The binder covers a surface where the target's β-strands meet its helices, a patch of hydrophobic and aromatic side chains bordered by both acidic and basic ones. The target is nicotinate-nucleotide adenylyltransferase from Endozoicomonadaceae, and the binder is a largely helical minibinder of 90 residues. Every structure and binding outcome here comes from computation, not experiment.

Target sequence: MSEKKKIGVFGSAFDPPTIGHYDVLKQAAPFHDEILLIPSAKHAFLKEMQPFNCRVEMINIFVKDVLIQSCRCQVTVCRIEDYLFKNSGSGGKAVYTFDLMRALEEYYKDDSVELCFIRGSDNADPDTWQRFYKASDIEKRWLIFTATERINVRSSQVRQLIAGGDIDKESSSLKHLLLPSVFEYIRSKRLYLKEVL

Starting binder: MRIRDLSPSDREELREAFVSLVDRAKERGLTLREFKRDLRRYLRPNARAYFGTDDPEDVRDATRRLAIQLYFMNADQIRRNFGYLVIFRR

Predicted complex (target, then binder):
């Protein structure tokens, strides 16, 4: 009989996915059988993110370039937050991490699965983490994997560079912040060129 | 095993089966777990033909992995994203 499957839950806007996200996956993959990439639902009133389906497409492209696929860990995209956002009694407001983990726990309850919440070091800061809805309950109910910050790249940096015209430069610095296929997708689709910062 | 390792006719057949299963789940108001059950019922007799295995644990793992990828998509999304579906470990 096999041991429980360890399933990591990695939530982010992925707007766009970067080498920072890639590094979190490289750290987490050896400790998990599967990792779910869970793009954030659209936030009402502030249309700062690319549409959910656009971000899913970027994640699909991103995962194909991720070299940790040689690990046994399977990395997949899960659209559950969009569903929870559209169908939540929370009135279409933020999908809290606690509610996401509960929904996943319910899905897996008849499977031999152990859920782990994957967070970056920025979200592990005690002041930041304590602001998560029911943070202490999350710690008590589910495993937490905290990636160390080895690569200091944020999606906001990428978006700012694109808005400033960097992506069209011959020596674009974005080529060092994004996986190659994601860079090409953003460039060919002209994404983020006129961002409201 | 990835979807792209299937023959073209097997990919088309499986893709349209997934579309049909998801459309039916939406019509009936199935939960994600009920959809997983229906997906397993489909995959179990077909797993050897599509995936080269009828091991019950492999079918259970494939079902668990596929259901959470498929349930939240519509027919157009399934067709567009079919090649990205992950069924088994490498």
């Amino acid at each position: 009989m096999s041991e429980k499957k360890k399933i990591g839950v990695f939530g982010s806007a992925f707007d766009p996915p970067t080498i920072g996200h890639y590094d979190v996956l490289k750290q987490a993959a050896p400790f998990h059988d599967e990792i779910l990439l869970i793009p954030s639902a659209k936030h009402a009133f502030l249309k700062e993110m690319q549409p959910f389906n656009c971000r899913v497409e970027m994640i699909n492209i991103f995962v194909k370039d991720v070299l940790i696929q040689s690990c046994r860990c399977q990395v997949t995209v899960c659209r559950i937050e969009d569903y929870l956002f559209k169908n939540s009694g929370s009135g279409g407001k933020a999908v809290y991490t606690f509610d996401l983990m509960r929904a996943l726990e319910e899905y897996y309850k008849d499977d031999s699965v152990e859920l782990c919440f994957i967070r970056g070091s920025d979200n592990a800061d005690p002041d930041t983490w304590q602001r998560f809805y029911k943070a202490s309950d999350i710690e008590k109910r589910w495993l937490i994997f905290t990636a160390t910050e080895r690569i200091n790249v944020r999606s906001s940096q990428v978006r700012q560079l694109i808005a400033g015209g960097d992506i069209d430069k011959e020596s674009s610095s974005l080529k060092h912040l994004l996986l190659p296929s994601v860079f090409e997708y953003i460039r060919s689709k002209r994404l983020y060129l006129k961002e409201v910062l | 095993m990835r979807i792209r390792d299937l023959s073209p006719s097997d990919r088309e057949e499986l893709r349209e089966a997934f579309v049909s299963l998801v459309d039916r789940a939406k019509e009936r108001g199935l939960t994600l777990r009920e959809f997983k059950r229906d997906l397993r019922r489909y995959l179990r007799p077909n797993a050897r033909a599509y995936f080269g295995t009828d091991d019950p644990e492999d079918v259970r793992d494939a079902t668990r992995r596929l259901a959470i990828q498929l349930y939240f998509m519509n027919a157009d999304q399934i067709r567009r994203n079919f090649g990205y579906l992950v069924i088994f470990r490498r």

Each mutant is made from the parent, the best binder so far.

## Mutant 1: F51L

With F51L, binding is expected to increase relative to the starting design. Neither phenylalanine nor leucine at this position in binder helix 3 makes a lasting contact with the target, so the contacts do not explain the gain. This mutant becomes the parent.

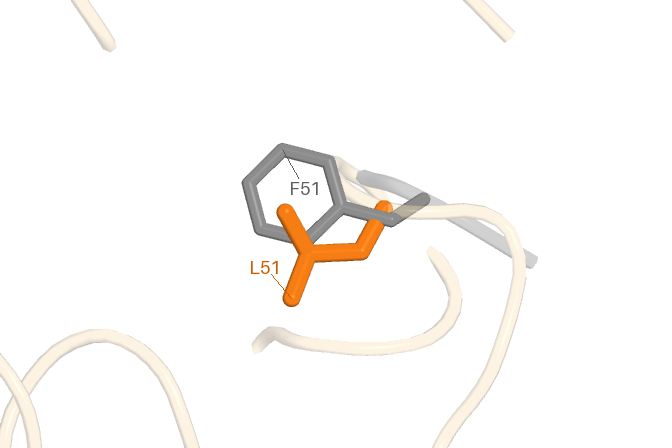
F51L, with the old side chain gray and the new one orange; target residues, blue in other close-ups, are too distant to appear. Here and below, any dashes link polar atoms that lie close in one sampled model; the discussion ignores those that don't recur across predictions.

## Mutant 2: R60N+Q77T+Y84H

The binder bearing R60N+Q77T+Y84H is predicted to stick worse than the parent. In binder helix 5, Gln77 hydrogen-bonds to target Asn53, whereas the shorter threonine only brushes target Arg79. Binder His84 keeps the packing against target Asn60, and binder position 60 loses a marginal contact with target Asp111. The lost hydrogen bond is a plausible cause, though it is not isolated.

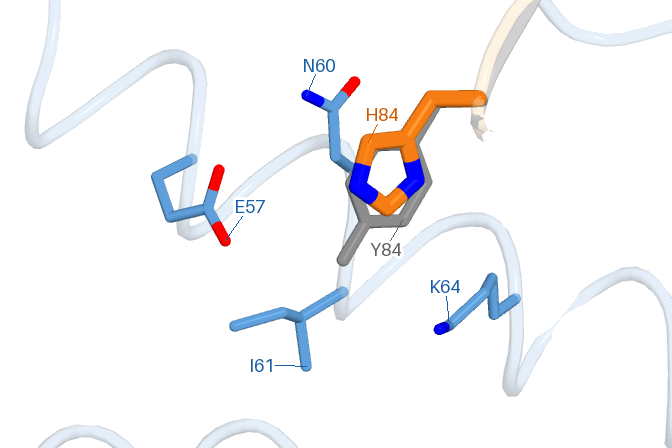
Y84H beside target Glu57, Asn60, Ile61 and Lys64.

## Mutant 3: R33I+R64Y+Q77S

Once R33I+R64Y+Q77S is made, the binder is predicted to grip far more loosely than the parent, and it cannot be placed reliably on the target. In the parent, Arg33 forms salt bridges with target Glu106 and Asp110, Arg64 pairs with target Glu34, and Gln77 bonds to target Asn53. Removing so many polar partners together probably costs too much.

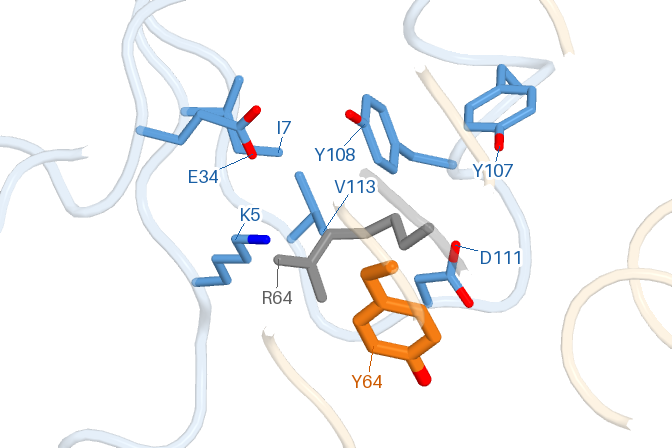
R64Y among target Lys5, Glu34, Tyr107, Tyr108 and Asp111.

## Mutant 4: L32A+R33H+R65P

With L32A+R33H+R65P, binding is expected to stay level, and the parent is kept. Binder Ala32 still rests on target Tyr107. Binder His33 and Pro65 touch target Asp110 and Glu34 respectively, but without the arginines' salt bridges. Those bridges seem dispensable in this combination, even though proline usually strains a helix.

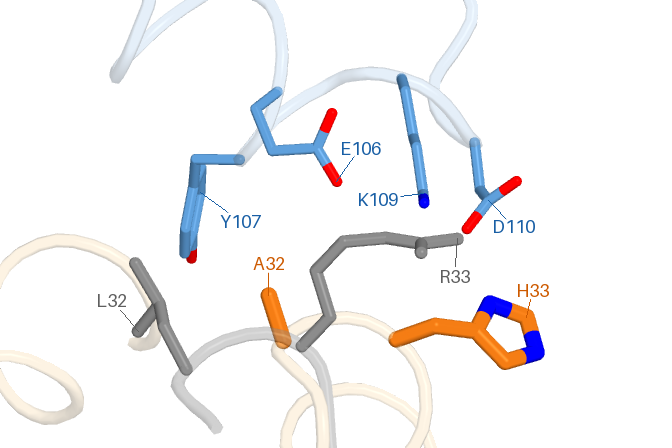
R33H and L32A near target Glu106, Tyr107, Lys109 and Asp110.

## Mutant 5: L32A+R60K+Y84R

The binder bearing L32A+R60K+Y84R is modelled as sticking worse than the parent. Its Arg84 gains a salt bridge with target Glu57, its Ala32 stays on target Tyr107, and its Lys60 makes no stable contact. Meanwhile, binder Arg33 loses its hold on target Glu106 and Tyr107. A new salt bridge does not guarantee a better interface overall.

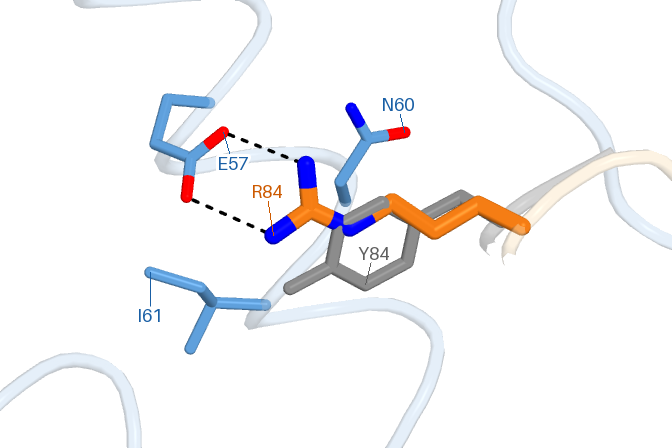
Y84R beside target Glu57, Asn60 and Ile61.

## Mutant 6: R89N

Once R89N is made, the binder is expected to grip about as tightly as the parent. In the binder's terminal loop, Arg89 only grazes target Gln74, while asparagine packs against it. The closer fit brings no evident advantage and is not carried forward.

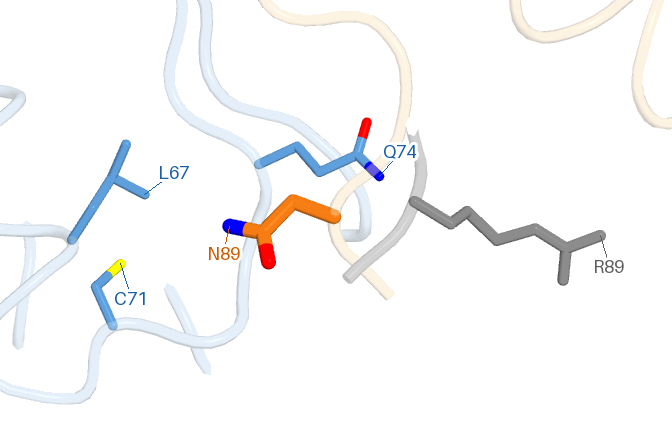
R89N near target Leu67, Cys71 and Gln74.

## Mutant 7: R65M

With R65M, binding is expected to fall far below the parent's. Methionine in binder helix 4 still lies against target Glu34 but cannot form arginine's salt bridge, and binder Tyr84 loses contact with target Asn60. Mutant 4 gives up the same bridge without a net penalty, so the missing charge alone does not explain this drop.

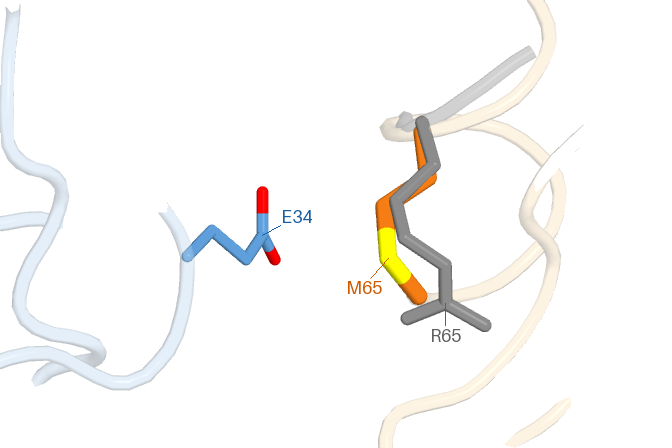
R65M beside target Glu34.

## Mutant 8: F72I

The binder bearing F72I is predicted to stick far worse than the parent, with no dependable bound arrangement. Phe72, in binder helix 4, lies against target Arg79, Ile80 and Tyr83. Isoleucine is also hydrophobic, but its smaller, branched side chain probably cannot span the surface that the flat ring covers.

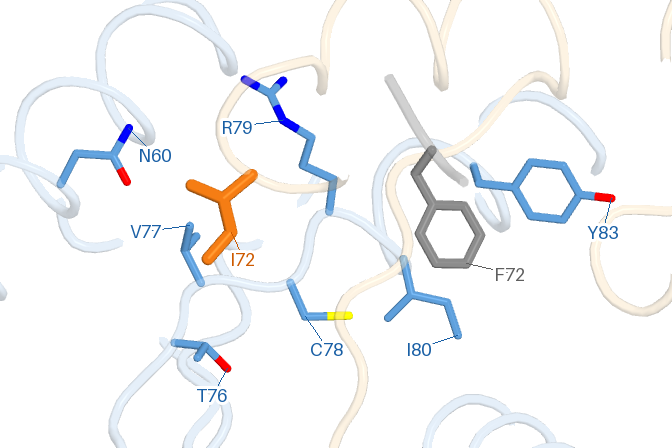
F72I laid onto the parent's pose, near target Cys78, Arg79, Ile80 and Tyr83.

## Mutant 9: I68V

Once I68V is made, the predicted grip is far looser than the parent's, and the binder's placement becomes uncertain. Binder Ile68, one helical turn from Phe72, nestles against target Cys78 and Tyr107. Valine is just one carbon smaller, which suggests that this hydrophobic site needs to be filled closely.

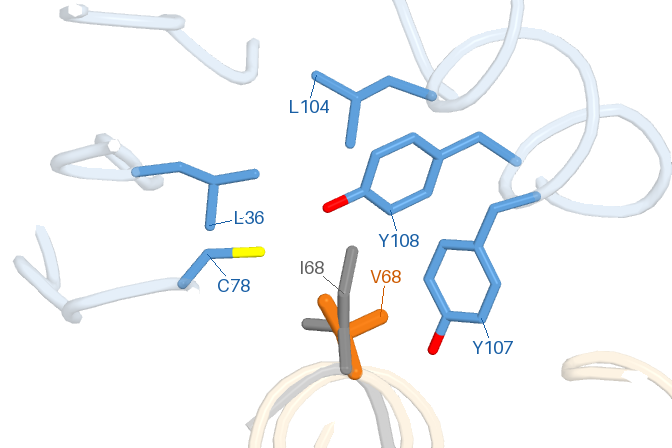
I68V laid onto the parent's pose, among target Leu36, Cys78, Leu104, Tyr107 and Tyr108.

## Mutant 10: R64Q

With R64Q, binding is expected to decrease relative to the parent. Glutamine in binder helix 4 keeps the backbone hydrogen bond to target Tyr107 and adds hydrogen bonds to target Lys5 and Asp111. These apparently do not replace arginine's salt bridge with target Glu34 and its broader packing.

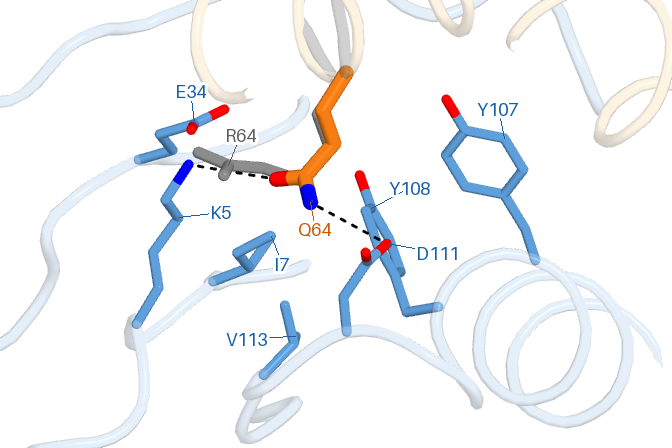
R64Q among target Lys5, Glu34, Tyr107, Tyr108 and Asp111.

## Mutant 11: L32F+M73T+Y84F

The binder bearing L32F+M73T+Y84F is computed to stick far worse than the parent. The parent's Leu32, Met73 and Tyr84 rest on target Tyr107, Arg79 and Asn60 respectively. The mutant yields no trustworthy complex, and the loss cannot be assigned to any one mutation.

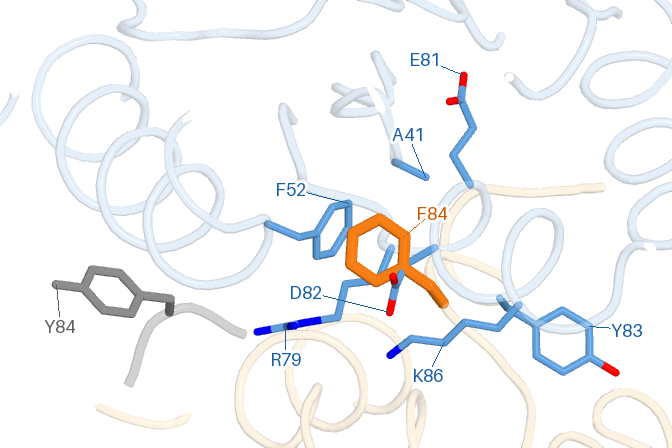
Y84F laid onto the parent's pose, with target residues including Phe52, Arg79 and Tyr83.

## Mutant 12: S9E+V86I+F88E

Once S9E+V86I+F88E is made, the binder is predicted to grip far more loosely than the parent. Binder Val86 sits on target Gln74 and Thr76, and binder Phe88 skims that same glutamine; neither replacement keeps these contacts. Binder position 9 has no persistent contact in either form. Release of the terminal loop from this target strand may explain the loss.

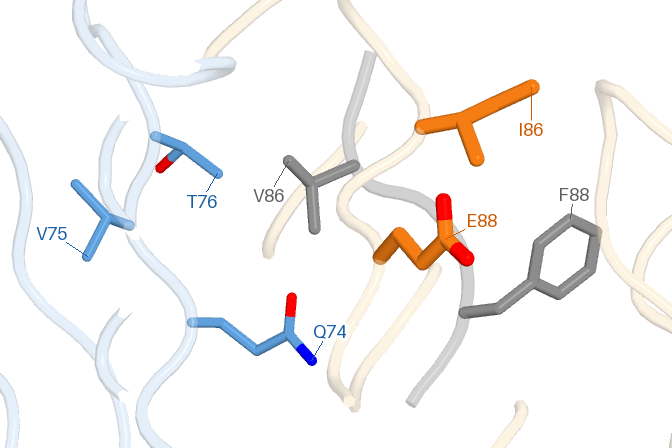
V86I and F88E near target Gln74, Val75 and Thr76.

## Mutant 13: L32Y+Q77E+N81D

With L32Y+Q77E+N81D, binding is expected to increase relative to the parent. In binder helix 5, Glu77 trades the hydrogen bond to target Asn53 for packing and a salt bridge with target Arg79. Binder Asp81 pairs with the same arginine while keeping the hydrogen bond to target Asn60. Binder Tyr32 stays on target Tyr107, and binder Ile68 gains contact with target Leu36 and Tyr108.

Two carboxylates one turn apart suit an arginine, and probably help here, although no mutation is tested alone. All three pass into the new parent.

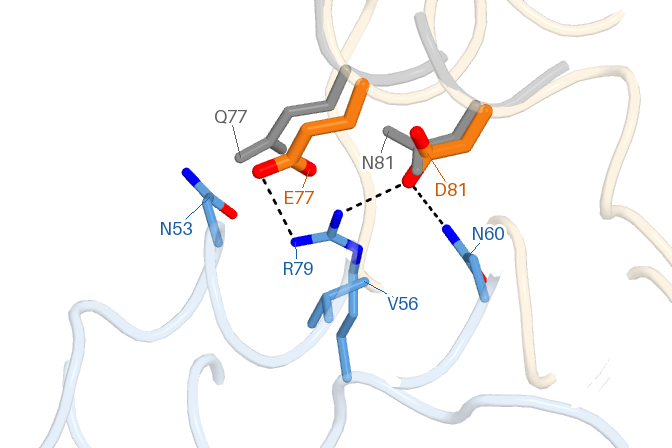
N81D and Q77E with target Asn53, Val56, Asn60 and Arg79.

## Mutant 14: R15K+I78V+I87K

The binder bearing R15K+I78V+I87K is predicted to stick about as well as the new parent, which is retained. The conservative mutations at binder positions 15 and 78 do not engage the target. Binder Lys87 reaches target Gln74 without apparent net benefit.

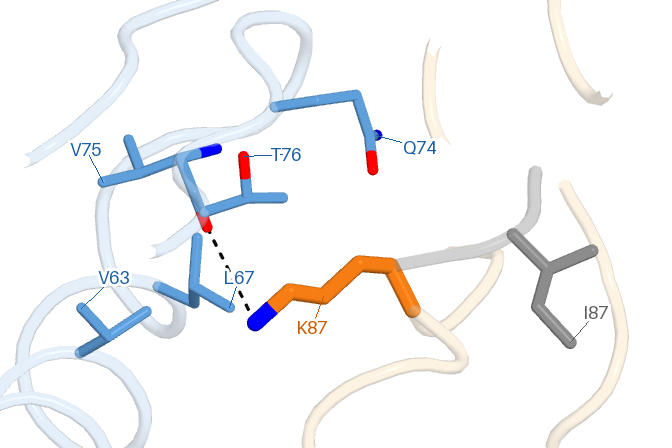
I87K near target Gln74, Val75 and Thr76, with the parent laid onto the mutant's pose.

## Mutant 15: V59I+A62V+I87K

Once V59I+A62V+I87K is made, the modelled grip is about as tight as before, so the parent stays. Binder positions 59 and 62 lie in helix 4 but make no regular target contact. Binder Lys87 grazes target Gln74, while binder Val86 loses its packing. This cautions against blaming Val86 alone for mutant 12.

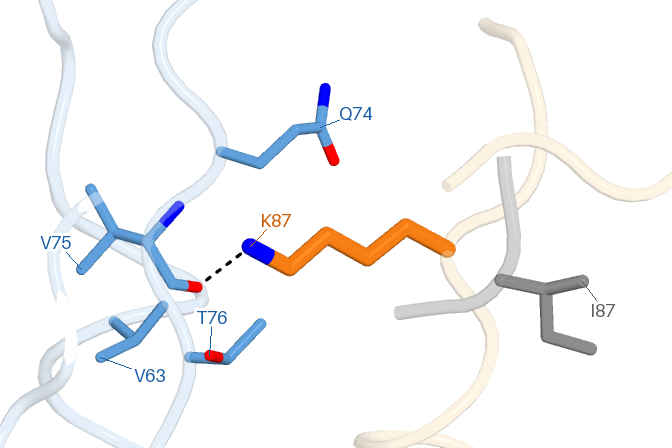
I87K near target Val63, Gln74 and Thr76, with the parent laid onto the mutant's pose.

## Mutant 16: M73E+R80K+Y84K

With M73E+R80K+Y84K, binding is expected to drop sharply relative to the parent, and no reliable complex emerges. The parent's Met73 and Tyr84 lie against target Arg79 and Asn60, and its Arg80 sits near the like charge of that arginine. Lost packing may be responsible; another acid near target Arg79 does not rescue this combination.

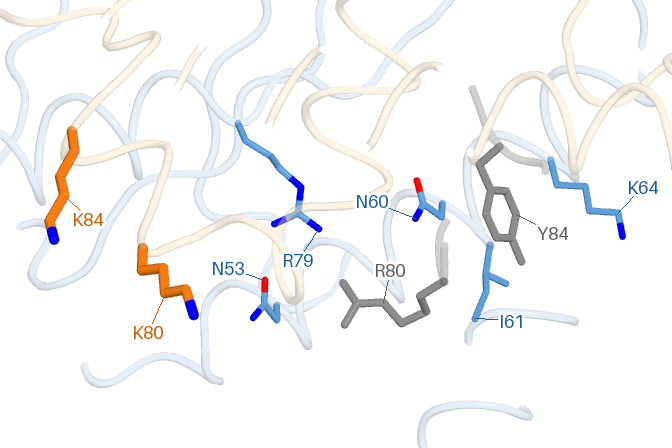
Y84K and R80K laid onto the parent's pose, near target Asn60, Lys64 and Arg79.

## Mutant 17: I87K

The binder bearing I87K alone is predicted to stick about as well as the parent. Neither side chain holds a contact with the target here. In agreement with mutants 14 and 15, lysine seems tolerated at this loop position, but it is not adopted.

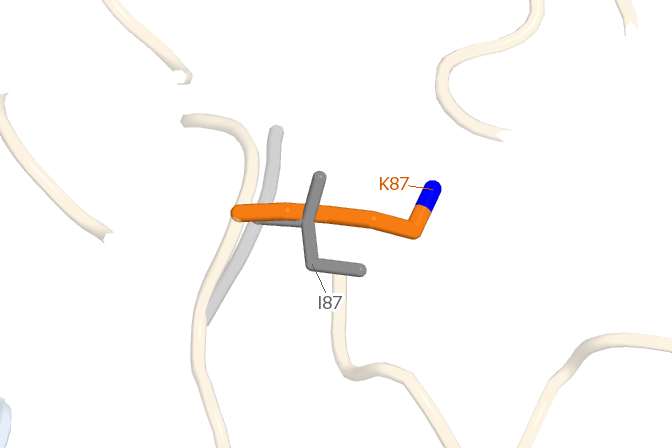
I87K, with no target residue close enough to draw.

## Mutant 18: A49K

Once A49K is made, the binder is expected to grip about as tightly as the parent, which stands. Neither residue at this site in binder helix 3 engages the target. Binder Tyr71 picks up contact with target Tyr83, to no clear effect.

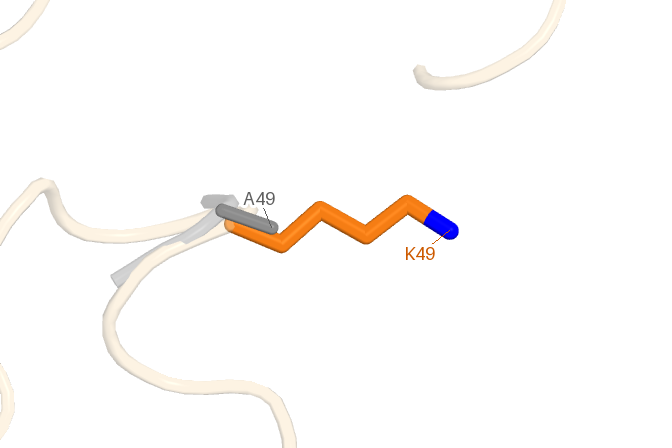
A49K, with no target residue close enough to draw.

## What the target wants

The best design is mutant 13, carrying F51L+L32Y+Q77E+N81D. It is predicted to bind better than the start, with a confidently modelled interface.

Final binder: MRIRDLSPSDREELREAFVSLVDRAKERGLTYREFKRDLRRYLRPNARAYLGTDDPEDVRDATRRLAIQLYFMNADEIRRDFGYLVIFRR

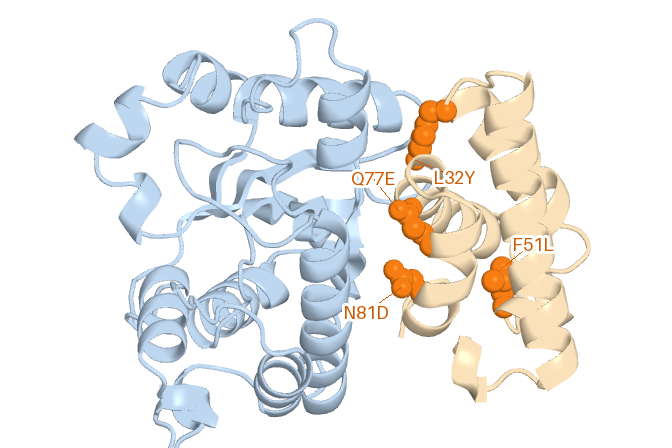
The final complex, with the target pale blue, the binder pale orange and the mutated side chains as orange spheres.

The predictions favor a closely fitted hydrophobic core on binder helix 4: Ile68 against target Leu36, Leu104 and Tyr108, and the Phe72 ring against target Cys78, Arg79, Ile80, Tyr83 and Tyr107. Around it they favor complementary charges, with binder Arg64 facing target Glu34 and acids at binder positions 77 and 81 facing target Arg79. Those acids are supported only as a set with binder Tyr32. Leucine is also preferred at binder position 51, without direct contact.

The predictions argue against shrinking binder Ile68 or Phe72, neutralizing Arg64, or placing methionine at position 65. Binder Met73 and Tyr84 are also safer kept, since every mutant that replaces them fares worse, though always alongside other mutations.